Nanobody substitutions against the Gp8 protein

The target is the Gp8 protein: MNEQNKARLEKLNKYLIENLERDTGLKVFQDNVSETELKEELDELYQYIIFSTGGFTKPDTSKFTLIQSVTVQVAAETISDLDGLQLDIITSLNGVADAGPYYFLSSDKGQIRKGKQDKYVDALTFEFTRSIKNVC

The starting nanobody, numbered sequentially like the target: QVQLVESGGGLVQPRGSLRLSCAASGFTDPILSMSWYRQAPGKEREMVSTINWRNGRTNYSDSVKGRFTISRDNAKNTVYLHMNSLKPEDTAVYYCNAQLSSGSPWGQGTQVTVSS

Computed backbone of the complex, before any changes:
Amino acid sequence: MNEQNKARLEKLNKYLIENLERDTGLKVFQDNVSETELKEELDELYQYIIFSTGGFTKPDTSKFTLIQSVTVQVAAETISDLDGLQLDIITSLNGVADAGPYYFLSSDKGQIRKGKQDKYVDALTFEFTRSIKNVC
Amino acid sequence: QVQLVESGGGLVQPRGSLRLSCAASGFTDPILSMSWYRQAPGKEREMVSTINWRNGRTNYSDSVKGRFTISRDNAKNTVYLHMNSLKPEDTAVYYCNAQLSSGSPWGQGTQVTVSS
């Protein structure tokens, strides 16, 4: 693996994790939360953030930039101000600001199942992109 | 070493009030949030209240909404639980929990008993 590419991706991941944890008070995991993590780190409280990275696209305007999709999912058990939480996440990553590497596209409210009974918790899903510059 | 020390538990009459405190020390990571949980005899531990450490946003379980208030003092690294209109079903050991990036340590608990 190219070490420079690995370092670029690690910086982008660290930026996301540190900003979201600081501004939401919720722990951030990459890709998924295991049953062990849910039990041992969260005491089965569905209050957490997951991010995952998707595919790359090449913008027409630059030969040296790639755009990568990033999905952020939030389990928001017992969080009553979901609109406020959405704005906090968008602003934490500078999704509408002109300074950060992440760009906000959309968010939506939903629910996820808690355990095997008919219990549901509120959830949020966000779509962002991030730029990876100077890849050649 | 991270330590969480609860205090303020005791015996109280129904409809009485009590204030719990939890002081955090020894942490190397920033505190993301702090929470109160409780566990009654023979029952599973349950979340009571959570507070976001930076912005003070609070959340409560349905069983305590309107009766309990969580608050924080960031300068003292201390979280409080103000409990009003106490009922016998509030009898439990109350635990403090902190969420850090590196883990989520627990206090040893403080007993609250509401006489019937």

Every structure and binding verdict here comes from computation, not from experiment.

Round 1 puts serine in place of Thr50, a binder CDR2 residue that grazes target Gln47. What is the verdict on this substitution?

Result: Strongly detrimental to predicted binding, with no reliable bound pose. Serine keeps the hydroxyl but lacks threonine's methyl group, which may fill space or steady the surrounding structure. The starting design remains the current lead.

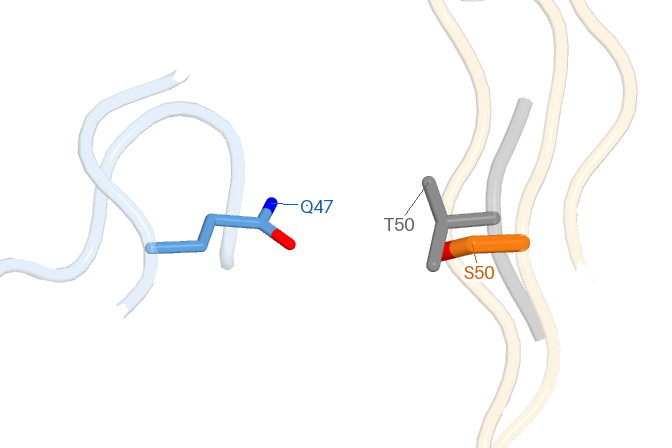
Serine in place of Thr50 beside target Gln47, with the old side chain gray, the new one orange and target residues blue. Only one of the repeated predictions is pictured each time, with dashes for its possible hydrogen bonds; the discussion ignores those that don't recur across predictions.

Round 2 tries glutamate in place of Ser101 in CDR3. The serine hydrogen-bonds to target Glu21 and, through its backbone, to target Lys27. Does this compromise binding relative to the current lead?

Result: Yes, predicted binding suffers severely, and no convincing complex forms. Glutamate would bring a longer, negative side chain up against Glu21, probably trading a hydrogen bond for repulsion.

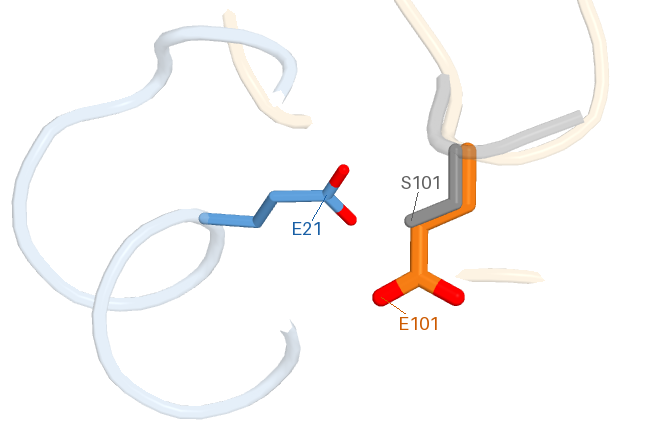
Glutamate in place of Ser101, overlaid on the earlier design's pose, with target Glu21.

Round 3 places glutamate at Leu100, a CDR3 residue in marginal contact with target Lys27. Is this favourable or unfavourable for binding?

Result: Unfavourable, by prediction, and the binder's placement becomes uncertain. A nearby lysine does not guarantee a salt bridge, and the hydrophobic leucine may matter more for supporting its own loop.

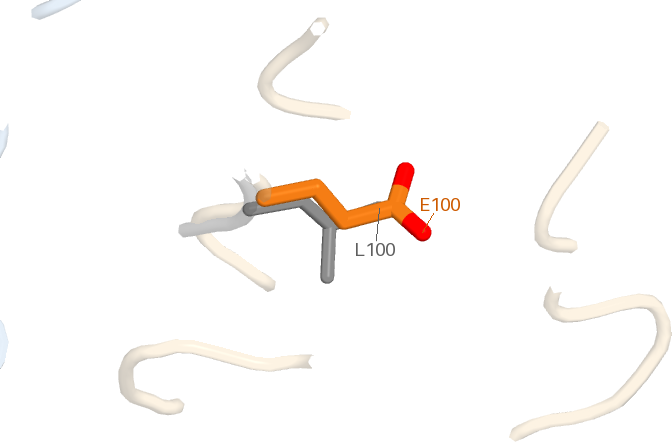
Glutamate in place of Leu100, with no target residue near enough to draw.

Round 4 puts glycine in place of Ser101, the binder's hydrogen-bond partner for target Glu21 and Lys27. Is the variant an improvement or a regression over the current lead?

Result: A large predicted regression, without a dependable pose. Glycine removes the hydroxyl and tends to loosen loops. Since glutamate also loses, the position seems to need serine's small hydrogen-bond donor.

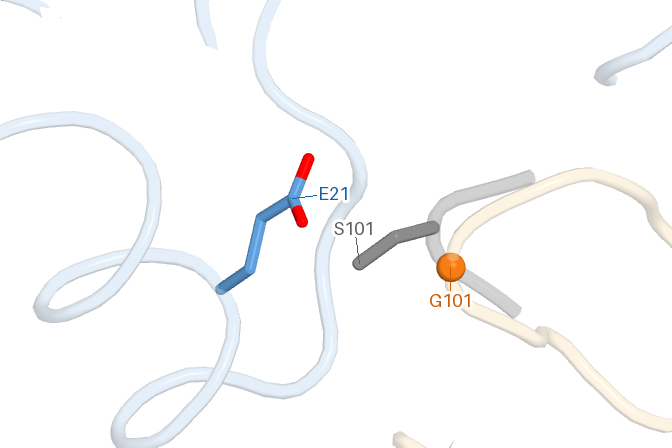
Glycine in place of Ser101, with target Glu21.

Round 5 tries tryptophan in place of Arg54 in CDR2. The arginine forms a salt bridge with target Asp23 and rests against target Arg22 despite their like charges. Is the variant a stronger or a weaker binder than the current lead?

Result: A much weaker one, as modelled, with no settled position on the target. Losing the salt bridge likely costs more than relieving the repulsion gains, and the bulky ring may also fit poorly.

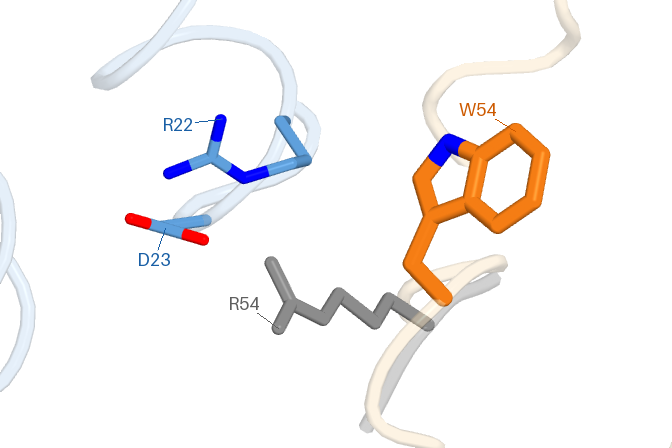
Tryptophan in place of Arg54, with target Arg22 and Asp23.

Round 6 puts isoleucine in place of the same Arg54, which lies against target Arg22 and pairs with Asp23. Would this variant be preferred over the current lead for engaging the target?

Result: No, the current lead is predicted to bind far better. The variant yields no trustworthy pose. Two differently shaped, uncharged replacements both lose, suggesting that arginine's charge and reach toward Asp23 are what count.

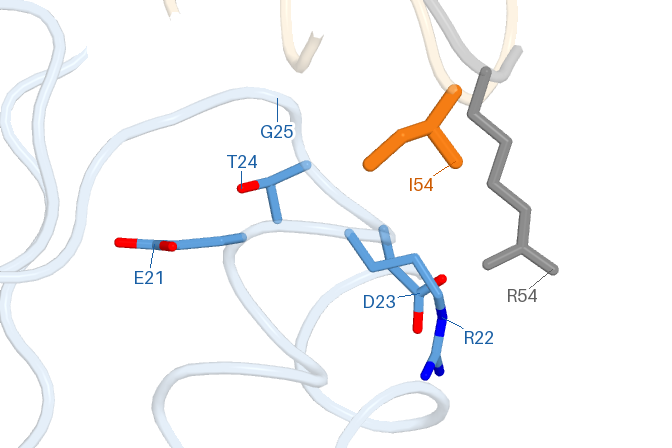
Isoleucine in place of Arg54, overlaid on the earlier design's pose, with target Glu21 through Gly25.

Round 7 introduces histidine in place of Asn52, a CDR2 residue that hydrogen-bonds to the backbone of target Thr24. What is the verdict?

Result: Highly beneficial to predicted binding. His52 keeps the Thr24 bond, adds a hydrogen bond to target Gln47 and lies against target Ile79. Its ring probably suits this spot by offering both polar nitrogens and a flat packing surface. This variant becomes the current lead, and His52 is carried forward.

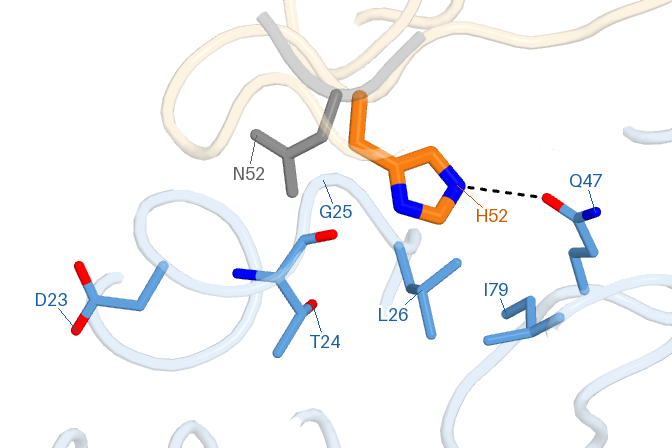
Histidine in place of Asn52, among target residues including Thr24, Gln47 and Ile79.

Round 8 puts lysine in place of Gln99, a CDR3 residue that leans on target Lys27. Does this compromise binding relative to the current lead?

Result: Yes, binding is predicted to weaken. The nanobody adopts a different pose, in which Lys99 contacts target Thr91 and Ser92, hydrogen-bonds to the Ser92 backbone and forms a salt bridge with target Asp98, while sitting near the target's positive Arg22. Repulsion from Lys27 may disfavour the original arrangement, and new contacts at one residue need not mean a better interface overall.

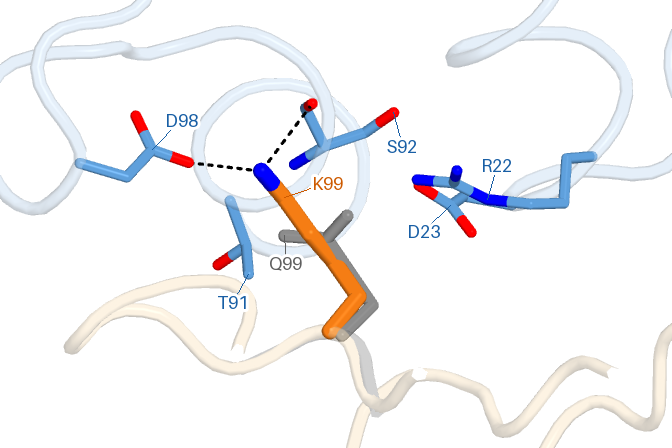
Lysine in place of Gln99, with the old binder overlaid on the new pose and target Arg22, Asp23, Thr91, Ser92 and Asp98.

Round 9 tries serine in place of Thr50 with His52 now in the binder. Here the threonine lightly brushes target Leu45 and Gln47. Is the substitution favourable or unfavourable?

Result: Very unfavourable in the prediction, which again gives no clear docking arrangement. His52 does not make up for the change, reinforcing the inference that the methyl group matters despite its sparse target contact.

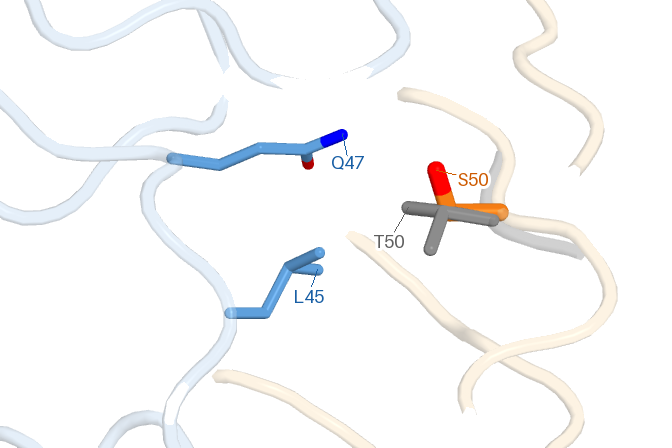
Serine in place of Thr50, with target Leu45 and Gln47.

Round 10 puts aspartate in place of Arg57, a CDR2 residue salt-bridged to target Asp88. Is the variant an improvement or a regression over the current lead?

Result: A steep regression in computed binding, with no credible pose. Reversing the charge removes the salt bridge and probably sets two carboxylates against each other.

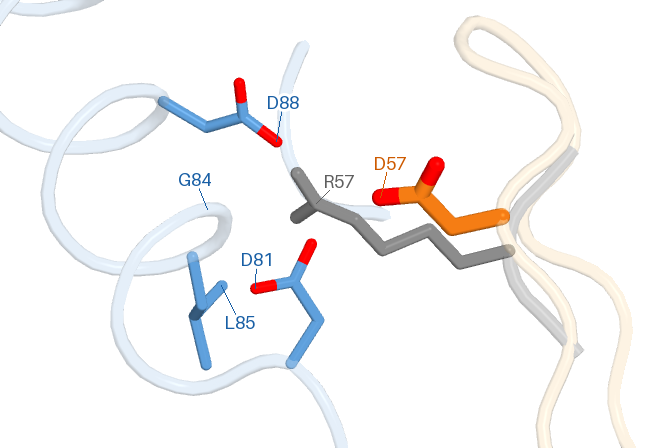
Aspartate in place of Arg57, with target Asp81, Gly84, Leu85 and Asp88.

Round 11 tries leucine in place of Ser104 in CDR3. The serine touches target Glu41 and hydrogen-bonds to its backbone. Which better describes the variant, a stronger binder than the current lead or a weaker one?

Result: Neither; it is expected to bind about equally well. Leu104 gives up the hydrogen bond and nestles against target Glu41 and Leu42. Elsewhere, binder Gln99 gains a hydrogen bond to the Glu41 backbone, while binder His52 loses its packing with target Ile79. The gains and losses appear to cancel, and the current lead keeps Ser104.

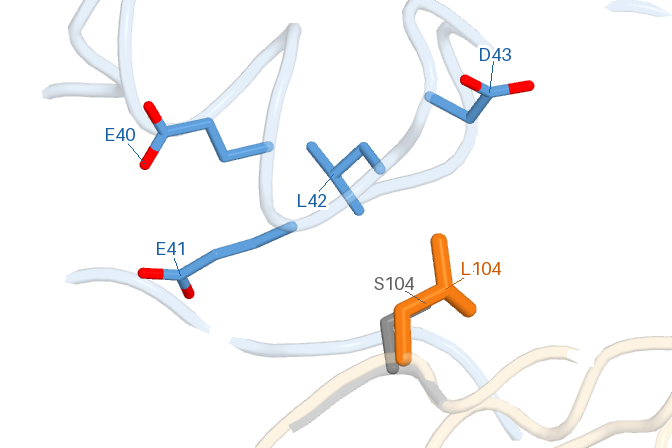
Leucine in place of Ser104, with target Glu40, Glu41, Leu42 and Asp43.

Round 12 puts tyrosine in place of Ser104, the same binder residue that hydrogen-bonds to the backbone of target Glu41. Would this variant be preferred over the current lead?

Result: No, the current lead has better predicted binding. Tyr104 lies along target Glu41, Leu42 and Asp43 and hydrogen-bonds to the Leu42 backbone. These contacts do not explain the decline, though accommodating the large ring may carry a cost.

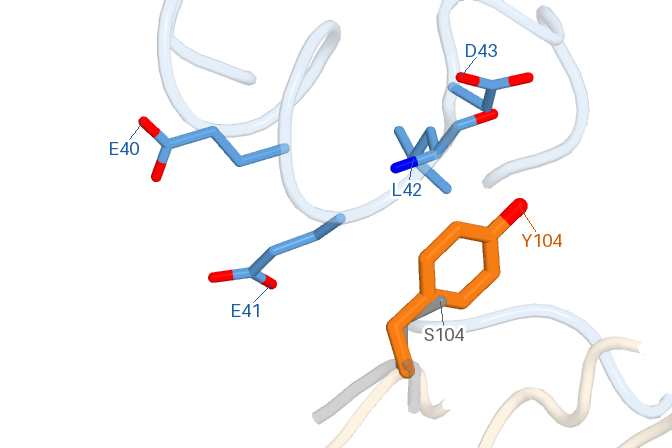
Tyrosine in place of Ser104, with target Glu40, Glu41, Leu42 and Asp43.

Round 13 introduces threonine in place of Ser33, a CDR1 residue that only just reaches target Gly25. What is the verdict?

Result: Highly detrimental, as computed, leaving the bound pose unresolved. The extra methyl group may crowd the approach to the target's backbone or disturb neighbouring binder residues, but the faint original contact cannot settle the cause.

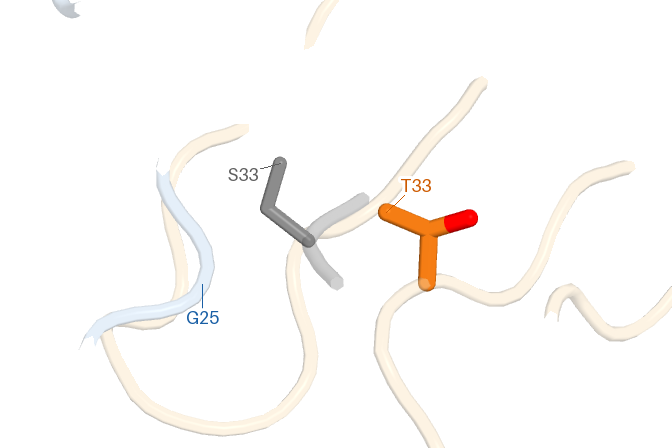
Threonine in place of Ser33, with target Gly25.

Round 14 tries arginine in place of binder Gln99, which rests against target Lys27. Does this compromise binding relative to the current lead?

Result: Yes, and heavily, according to the prediction, which cannot place the binder reliably. Both lysine and arginine lose here, suggesting that positive charge is unwelcome beside Lys27.

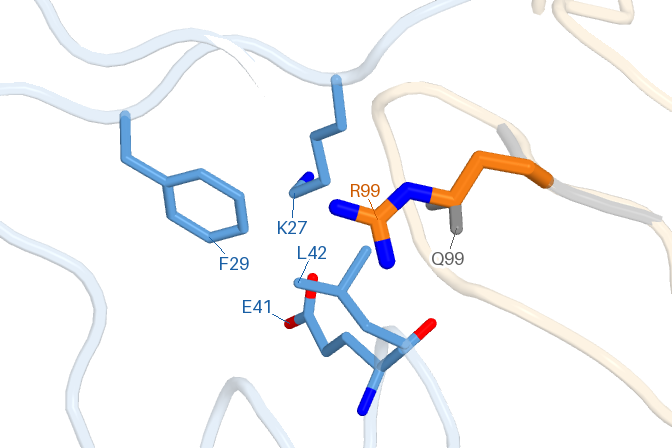
Arginine in place of Gln99, overlaid on the earlier design's pose, with target Lys27, Phe29, Glu41 and Leu42.

Round 15 puts valine in place of binder Thr50, which skims target Leu45 and Gln47. Is this favourable or unfavourable for binding?

Result: Favourable, by prediction, and the variant becomes the current lead. Val50 touches the same two residues just as lightly, so the contacts do not account for the gain. Valine keeps the branched shape that serine lacks and exchanges the hydroxyl for a methyl group, which may be easier to bury near Leu45.

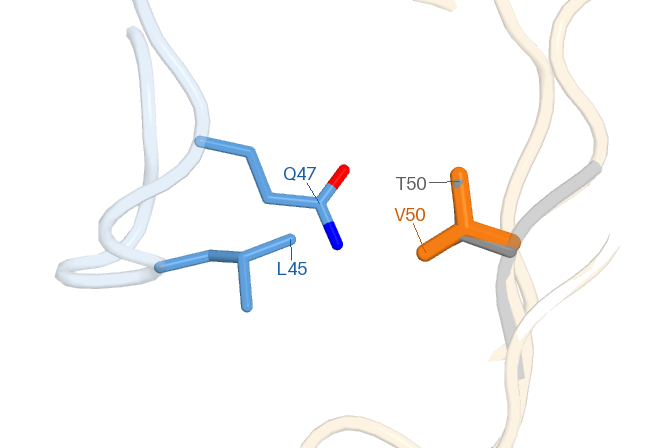
Valine in place of Thr50, with target Leu45 and Gln47.

The best design overall carries valine in place of Thr50 and histidine in place of Asn52: QVQLVESGGGLVQPRGSLRLSCAASGFTDPILSMSWYRQAPGKEREMVSVIHWRNGRTNYSDSVKGRFTISRDNAKNTVYLHMNSLKPEDTAVYYCNAQLSSGSPWGQGTQVTVSS

It is predicted to bind far better than the starting nanobody, although confidence in its modelled interface is only moderate.

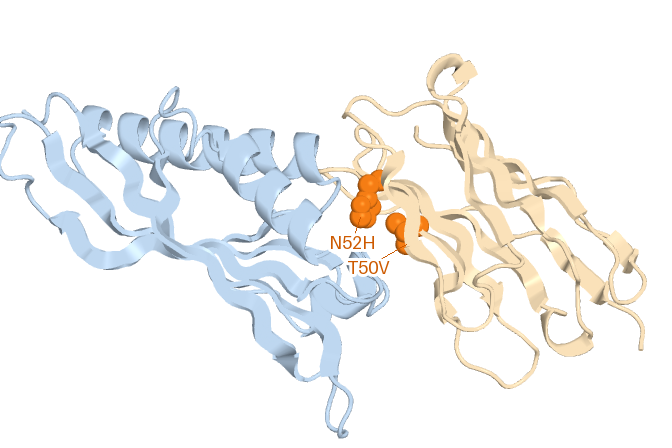
The whole final complex, with the target pale blue, the binder pale orange and the substituted Val50 and His52 side chains as orange spheres.

Against Gp8, the predictions favour a CDR2 with a small, branched, nonpolar side chain at position 50 and a histidine at 52 that links target Thr24, Gln47 and Ile79. They also favour arginines at 54 and 57, paired with target Asp23 and Asp88. In CDR3, they favour neutral glutamine at 99 beside target Lys27, leucine over glutamate at 100, and serine at 101 to hydrogen-bond with target Glu21. Position 104 accepts serine or leucine.

Other binder residues contribute to the modelled interface but are untested by substitution. Leu32 meets target Glu21, Gly25 and Lys27. Framework residues Tyr37, Arg45 and Trp106 gather around target Asp43, and Met47 lies against target Leu45 and Thr78. Binder Asn55 hydrogen-bonds to the backbone of target Asp23, and binder Asn59 to target Gln47 and Thr78.

The predictions argue against positive charge at binder position 99, acidic residues at 57, 100 or 101, and hydrophobic replacements for Arg54. They also disfavour trimming position 50 to serine or 101 to glycine, and enlarging position 33 to threonine or 104 to tyrosine.